# Side-chain replacements in an antibody Fv against beta-hydroxyacyl-ACP dehydratase

The site on this gammaproteobacterial beta-hydroxyacyl-ACP dehydratase poses a problem of mixed chemistry. Its strands place acidic and basic side chains close together and beside nonpolar groups, so a binder residue that complements one neighbor may conflict with the next.

Target sequence: MTVWCKTAEPFANDHPCLAGHFPGNPIVPGTLILDRVIELLEHHLTEFSINEIITAKFMQPLLPEQGFKLRAEVKPGQISFECVVDDQTITAGKLAYIESGSNL

Starting Fv: VH: QVQLQESGPGLVKPSQTLSLTCSFSGFSLTEREVGIGWIRQPSGKGLEWLAYIQLDEPNLYNPSLKSRLTISKDTSKNQVSLKITSVTAADTAVYFCARGHFGVFNYWGQGTLVTVSS VL: DIQMTQSTSSLSASVGDRVTITCRASQRIDGNLAWYQQKPGKAVKLLIYFAEDLKSGVPSRFSGSGSGTDYTLTISSLQQEDFATYFCQQFFSYSWTFGQGTKLEIK

The two are predicted to dock like this:
Amino acid sequence: MTVWCKTAEPFANDHPCLAGHFPGNPIVPGTLILDRVIELLEHHLTEFSINEIITAKFMQPLLPEQGFKLRAEVKPGQISFECVVDDQTITAGKLAYIESGSNL
Amino acid sequence: QVQLQESGPGLVKPSQTLSLTCSFSGFSLTEREVGIGWIRQPSGKGLEWLAYIQLDEPNLYNPSLKSRLTISKDTSKNQVSLKITSVTAADTAVYFCARGHFGVFNYWGQGTLVTVSS
Amino acid sequence: DIQMTQSTSSLSASVGDRVTITCRASQRIDGNLAWYQQKPGKAVKLLIYFAEDLKSGVPSRFSGSGSGTDYTLTISSLQQEDFATYFCQQFFSYSWTFGQGTKLEIK
Repeated sequence: MTVWCKTAEPFANDHPCLAGHFPGNPIVPGTLILDRVIELLEHHLTEFSINEIITAKFMQPLLPEQGFKLRAEVKPGQISFECVVDDQTITAGKLAYIESGSNL
Repeated sequence: QVQLQESGPGLVKPSQTLSLTCSFSGFSLTEREVGIGWIRQPSGKGLEWLAYIQLDEPNLYNPSLKSRLTISKDTSKNQVSLKITSVTAADTAVYFCARGHFGVFNYWGQGTLVTVSS
Repeated sequence: DIQMTQSTSSLSASVGDRVTITCRASQRIDGNLAWYQQKPGKAVKLLIYFAEDLKSGVPSRFSGSGSGTDYTLTISSLQQEDFATYFCQQFFSYSWTFGQGTKLEIK
């Protein structure tokens, strides 16, 4: 059981995906949050390739310019994760992964 | 509201098995990434982690004590138990149970004193 | 095992003082550090996790900092209720370990 955490940089107010979500009241779309989570995990856990989102729950909106901390626990075949802002879990989920398997 | 309470025998004779129960409310072990840990504190000393239990995960034990420790759960009763075999005076301590989440103990019971004495 | 060392076992200060408590890990723990407060007869209380993040409901006079192996807990203006023992804990790897504690006494 390995616990891992990383501070995620905020999404900028002018991020292209914020147009349409929602004019005058921008929030970061859940799919963009998940893309960032997967990106951070794969960058850190180079032996694993994430291939499925098993569950995802969006408990609070993430605003532009708002950073979050990602915490994750690697389990057999799964990674459990939470995105945290100011001691509040805003997003949580489980991802499936496959091990890349090869070494040099 | 999250609450945990330890119960134990108060007094245990050397060489016997110490049994402790953690009863908790305001959450369930079925909640995301929640577990129960046991931590002890001898009088005037620091904290020592003993064991951790989380649903659908292997139990974790302090390696220095692993041969003497057994943690178990009854999810339907919101209870977790710890057993410590072959106790000695070194096992005299206040015993805490605590709710864990990603390795951090965010809520603790008030502790129960166990004295090992003949 | 990762050993956590709080080199100061006891510290005296006055109400209103700025107080720092230090904690050193025997290897890098990448900010996977928590601070706890223990008062006699009361449940242990989580103050800070991820080295710097305040638990909800903890007064803002508490702050944490550090990286690698060296971490600090700071109380910016000591209050009467802050008389307690403070423990650090690493959660970087199994087995989880605590510092020996620093008892903060009010002068």

Binder residues are labeled heavy or light, and numbering runs sequentially along each chain rather than by an antibody scheme. Every complex described here is a model, and every binding outcome is computed rather than measured. Each variant is compared with the working design, the best one up to that point.

## Heavy F102Q

Heavy Phe102 in CDR-H3 rests against target Arg71, Ala72, Glu73 and Glu82. Replacing it with glutamine is predicted to diminish binding greatly. The variant cannot be placed reliably on the target, so its contacts are unknown. The ring probably supplies a broad packing surface that a flexible amide cannot match.

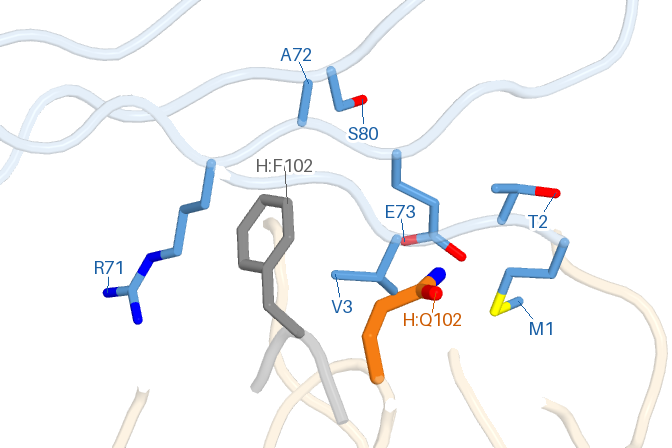
Heavy F102Q laid onto the earlier pose, with the old side chain gray, the new one orange and target residues, including Arg71, Ala72 and Glu73, blue. These views use one predicted model apiece and draw its polar contacts as dashes; the text follows the consensus of the predictions, so the two can differ.

## Light F50K

Lysine replaces light Phe50, a CDR-L2 residue that lies against target Cys5, Lys69 and Arg71. Predicted affinity falls sharply. No dependable binding geometry emerges, plausibly because the replacement removes aromatic packing and brings a positive charge toward basic target residues.

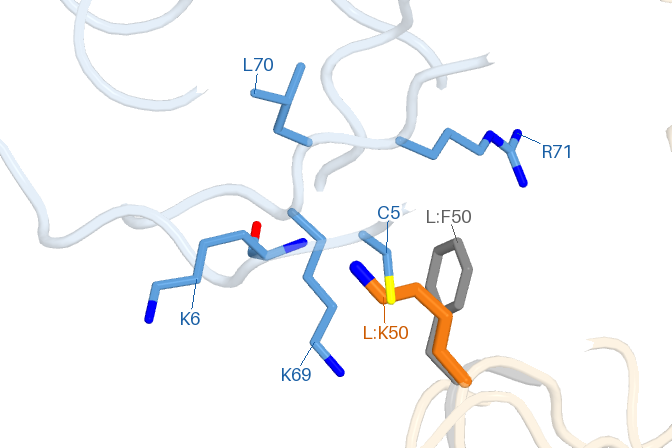
Light F50K superimposed on the earlier pose, near target Cys5, Lys69 and Arg71.

## Light S56I

Light Ser56 in CDR-L2 touches target Asp87 and forms a backbone hydrogen bond with it. Isoleucine here is computed to be unfavorable. The variant's placement is uncertain, but a branched hydrocarbon may suit this acidic loop less well than a small polar group does.

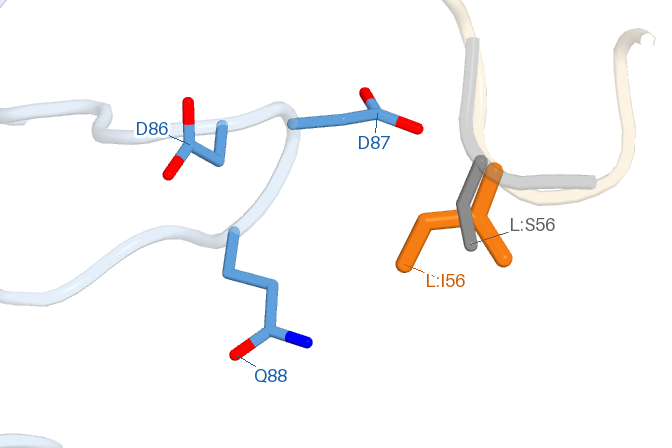
Light S56I beside target Asp86, Asp87 and Gln88.

## Heavy Q54K

Heavy Gln54 in CDR-H2 only grazes target Glu73 and Lys75. With lysine in its place, predicted affinity rises, and the variant becomes the working design. Heavy Lys54 forms a salt bridge with target Glu73. That attraction appears to outweigh its proximity to target Lys75 and a new like-charge approach between heavy Glu57 and target Glu73.

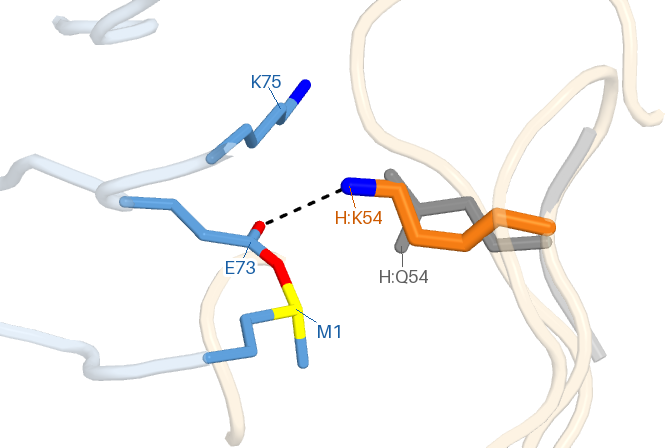
Heavy Q54K with target Met1, Glu73 and Lys75.

## Heavy G103F

Phenylalanine replaces heavy Gly103, which makes marginal contact with target Val3 from CDR-H3. Computed binding goes down. The new ring lies against target Val3 and Glu73, so the contacts alone do not explain the loss. The loop may depend on the small size or backbone freedom of glycine, which is retained.

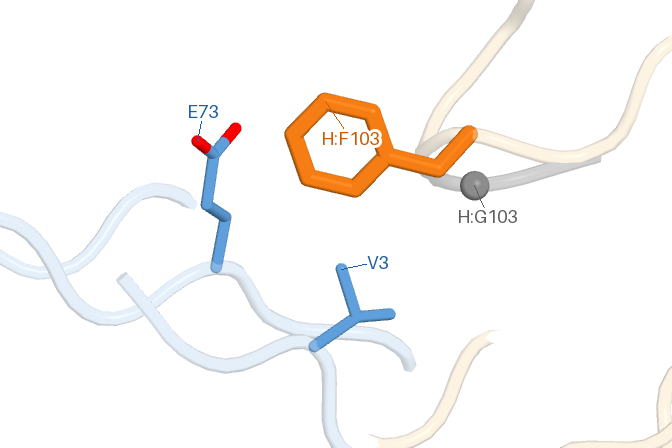
Heavy G103F next to target Val3 and Glu73.

## Light Y49I

Light Tyr49, a framework residue, leans on target Asp87 and hydrogen-bonds to it. With isoleucine at this position, predicted affinity is lower. The new side chain has no persistent target contact, and packing is also lost between heavy Glu33 and target Ser80 and between light Phe50 and target Lys69. Isoleucine presumably lacks the reach, as well as the hydroxyl, to engage the target loop.

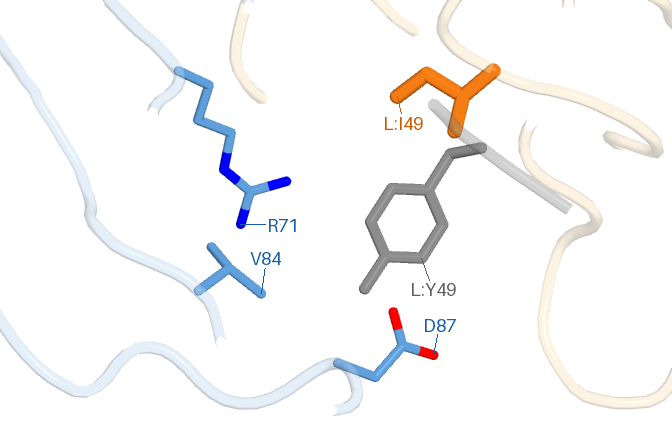
Light Y49I with target Arg71, Val84 and Asp87.

## Heavy E57D

Heavy Glu57 in CDR-H2 packs and forms a salt bridge with target Lys75 while sitting near the like-charged target Glu73. Shortening it to aspartate is predicted to boost binding, and the replacement is carried forward with heavy Q54K. Heavy Asp57 makes the same contacts, which leaves the gain unexplained, although a shorter side chain may lose less freedom on binding.

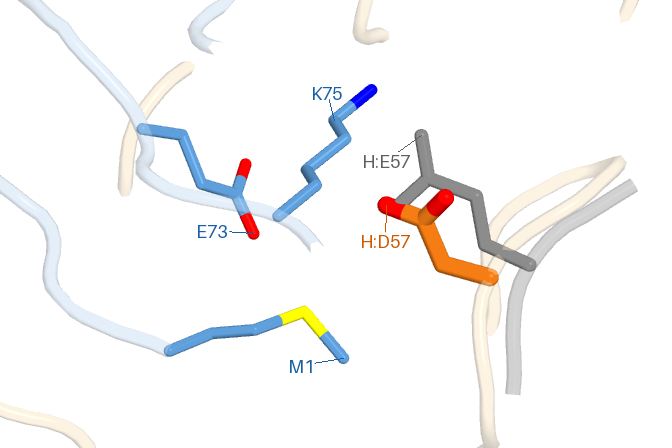
Heavy E57D near target Met1, Glu73 and Lys75.

## Light S56F

In the working design, light Ser56 has backbone and side-chain hydrogen bonds to target Asp87. Exchanging it for phenylalanine is computed to be unfavorable. Only the backbone bond survives, and heavy Arg32 no longer packs against target Glu82. Together with the isoleucine variant, this suggests a preference for a small polar residue over a bulky nonpolar one.

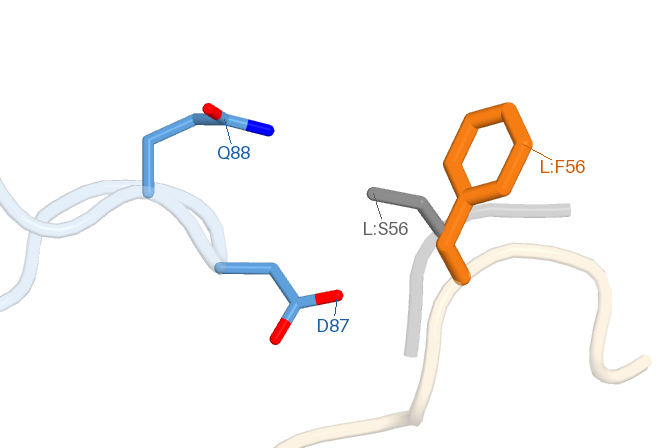
Light S56F alongside target Asp87 and Gln88.

## Light Y94Q

Glutamine replaces light Tyr94 in CDR-L3, which contacts target Met1 and hydrogen-bonds to target Glu73. Computed binding goes up, and the replacement joins the working design. Light Gln94 keeps the hydrogen bond but gives up the packing, while light Lys55 gains a salt bridge with target Asp87. The ring seems dispensable, and its removal may let the light chain settle more favorably.

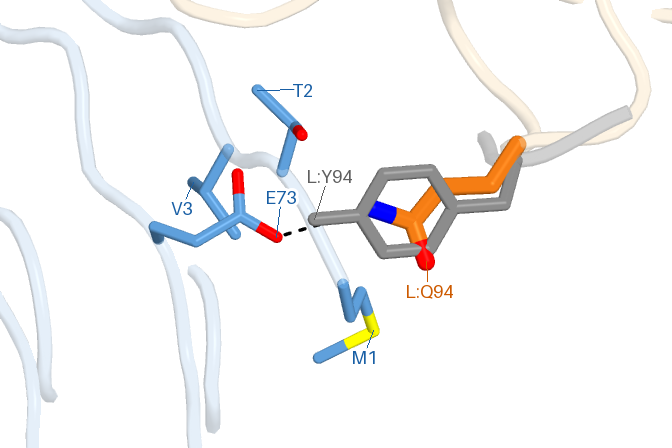
Light Y94Q with target Met1, Thr2, Val3 and Glu73.

## Heavy H101E

Heavy His101 in CDR-H3 hydrogen-bonds to target Glu82. When it becomes glutamate, predicted affinity is essentially unchanged, and the working design keeps histidine. Heavy Glu101 forms a salt bridge with target Arg71 instead, apparently trading one polar interaction for another of similar worth.

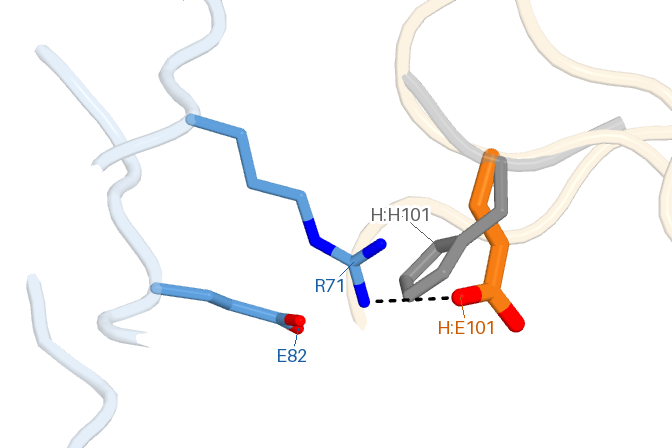
Heavy H101E beside target Arg71 and Glu82.

## Light F91R

Light Phe91 in CDR-L3 sits against target Trp4. Arginine at this position is predicted to diminish binding severely. The model yields no trustworthy arrangement of the complex. A likely cause is the loss of ring-to-ring packing, compounded by the cost of partly burying a charge.

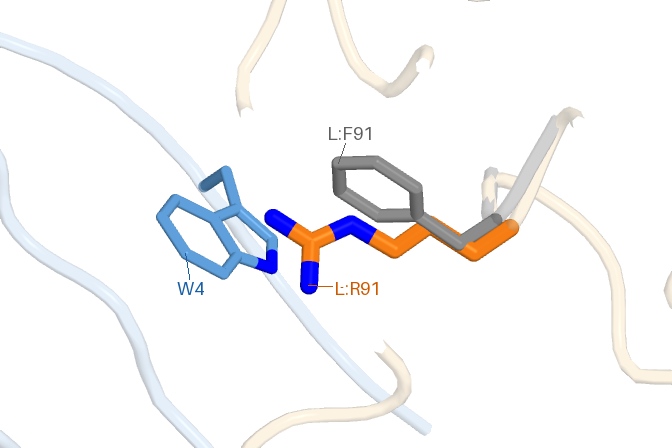
Light F91R overlaid on the earlier pose, next to target Trp4.

## Light Y49V

Light Tyr49 now packs against target Trp4 as well as target Asp87, and still hydrogen-bonds to the latter. On replacement with valine, predicted affinity falls. Light Val49 reaches only target Trp4, and light Glu52 loses its salt bridge with target Lys69. New packing of light Lys55 on target Asp87 and light Gln94 on target Met1 does not appear to compensate.

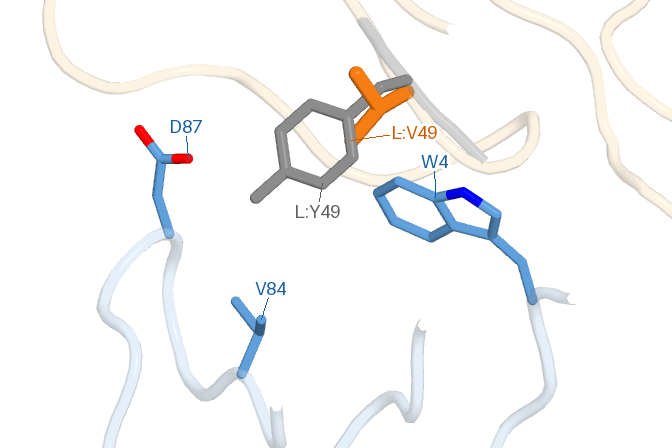
Light Y49V near target Trp4, Val84 and Asp87.

## Light Y49R

Arginine takes the place of light Tyr49, which spans target Trp4 and Asp87. Computed binding goes down steeply. Light Arg49 forms a salt bridge with target Asp87 but leaves target Trp4. Heavy Phe102 also loses its contact with target Thr2 and its backbone hydrogen bond to target Trp4, and heavy Glu33 stops packing against target Glu73. Charge pairing seems a poor substitute for the ring's support of the wider interface.

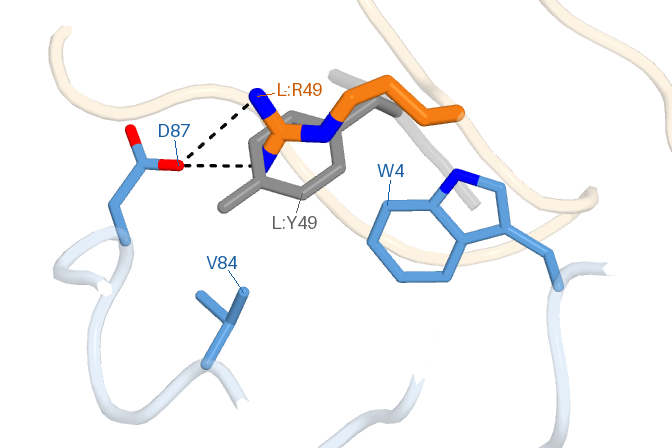
Light Y49R with target Trp4, Val84 and Asp87.

## Light F50S

Light Phe50 covers target Trp4, Cys5 and Lys69 in the working design. With serine there, predicted affinity is lower. Light Ser50 touches only target Lys69. Heavy Phe102 gains contact with target Ser80 and Phe81 but loses its packing on target Thr2 and its backbone bond to target Trp4. As with lysine, the missing ring is the probable cause, though serine avoids adding a positive charge.

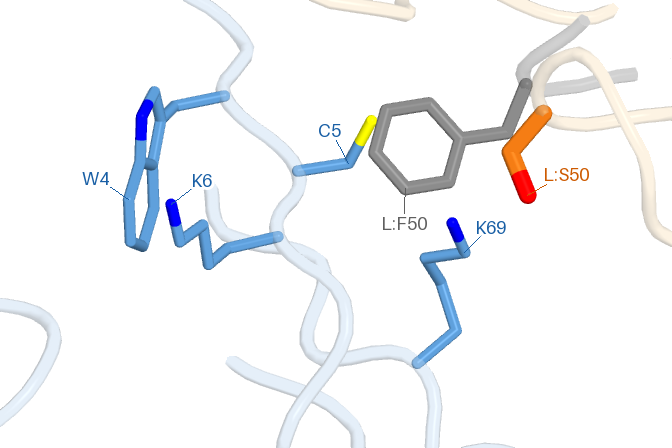
Light F50S beside target Trp4, Cys5, Lys6 and Lys69.

## Light Y49T

Threonine replaces light Tyr49, the partner of target Trp4 and Asp87. The change is computed to be strongly unfavorable. Light Thr49 holds no lasting target contact, the binder shifts position, and heavy Phe102 again loses its packing on target Thr2 and its backbone bond to target Trp4. A hydroxyl without the ring's reach appears insufficient. The milder losses with isoleucine and valine suggest that nonpolar character also matters here.

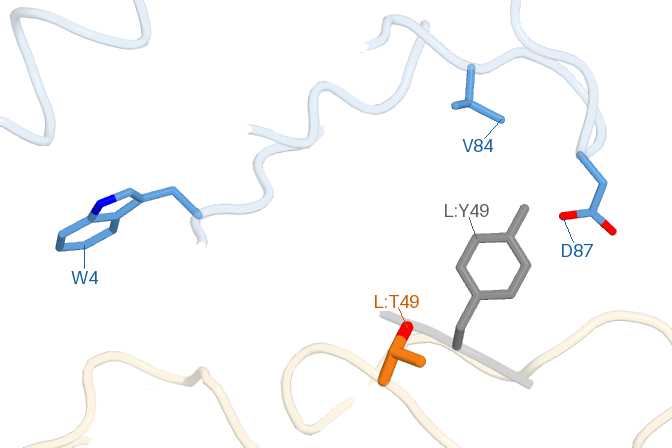
Light Y49T alongside target Trp4, Val84 and Asp87.

## Heavy Q54K/E57D with light Y94Q

The best design overall carries heavy Q54K/E57D and light Y94Q. Its predicted affinity is much higher than that of the starting Fv, and its interface is modeled with confidence.

Final Fv: VH: QVQLQESGPGLVKPSQTLSLTCSFSGFSLTEREVGIGWIRQPSGKGLEWLAYIKLDDPNLYNPSLKSRLTISKDTSKNQVSLKITSVTAADTAVYFCARGHFGVFNYWGQGTLVTVSS VL: DIQMTQSTSSLSASVGDRVTITCRASQRIDGNLAWYQQKPGKAVKLLIYFAEDLKSGVPSRFSGSGSGTDYTLTISSLQQEDFATYFCQQFFSQSWTFGQGTKLEIK

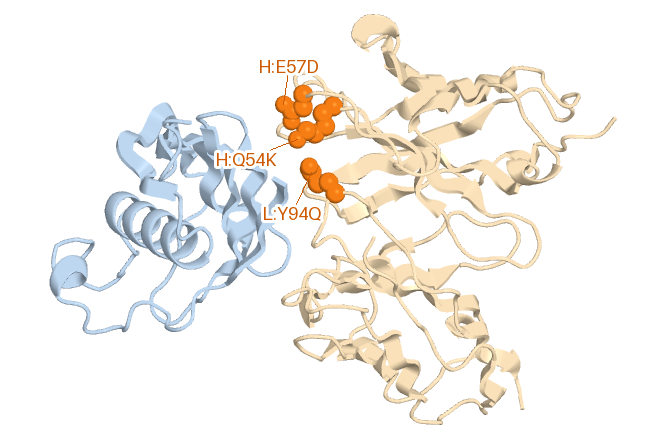
The whole final complex, with the target pale blue, the binder pale orange and the side chains of heavy Q54K/E57D and light Y94Q as orange spheres.

The predictions favor an aromatic core. Heavy Phe102 lies across target Arg71, Ala72 and Glu73, and joins light Tyr49, Phe50 and Phe91 around target Trp4. Light Tyr49 also offers a hydroxyl to target Asp87, which the small, polar light Ser56 and the basic light Lys55 engage as well.

Around this core, the favored design pairs opposite charges: heavy Glu33 and Asp57 with target Lys75, light Glu52 and Asp53 with target Lys69, and heavy Arg32 with target Glu82. Aspartate is preferred to glutamate at heavy 57, and glutamine to tyrosine at light 94. Lysine is preferred to glutamine at heavy 54, although its salt bridge with target Glu73 is absent from the final model. Heavy 101 accepts histidine or glutamate.

The predictions argue against bulky nonpolar residues at light 56, a large ring at heavy 103, and exchanging any core aromatic for a smaller or charged side chain, even one that offers a salt bridge.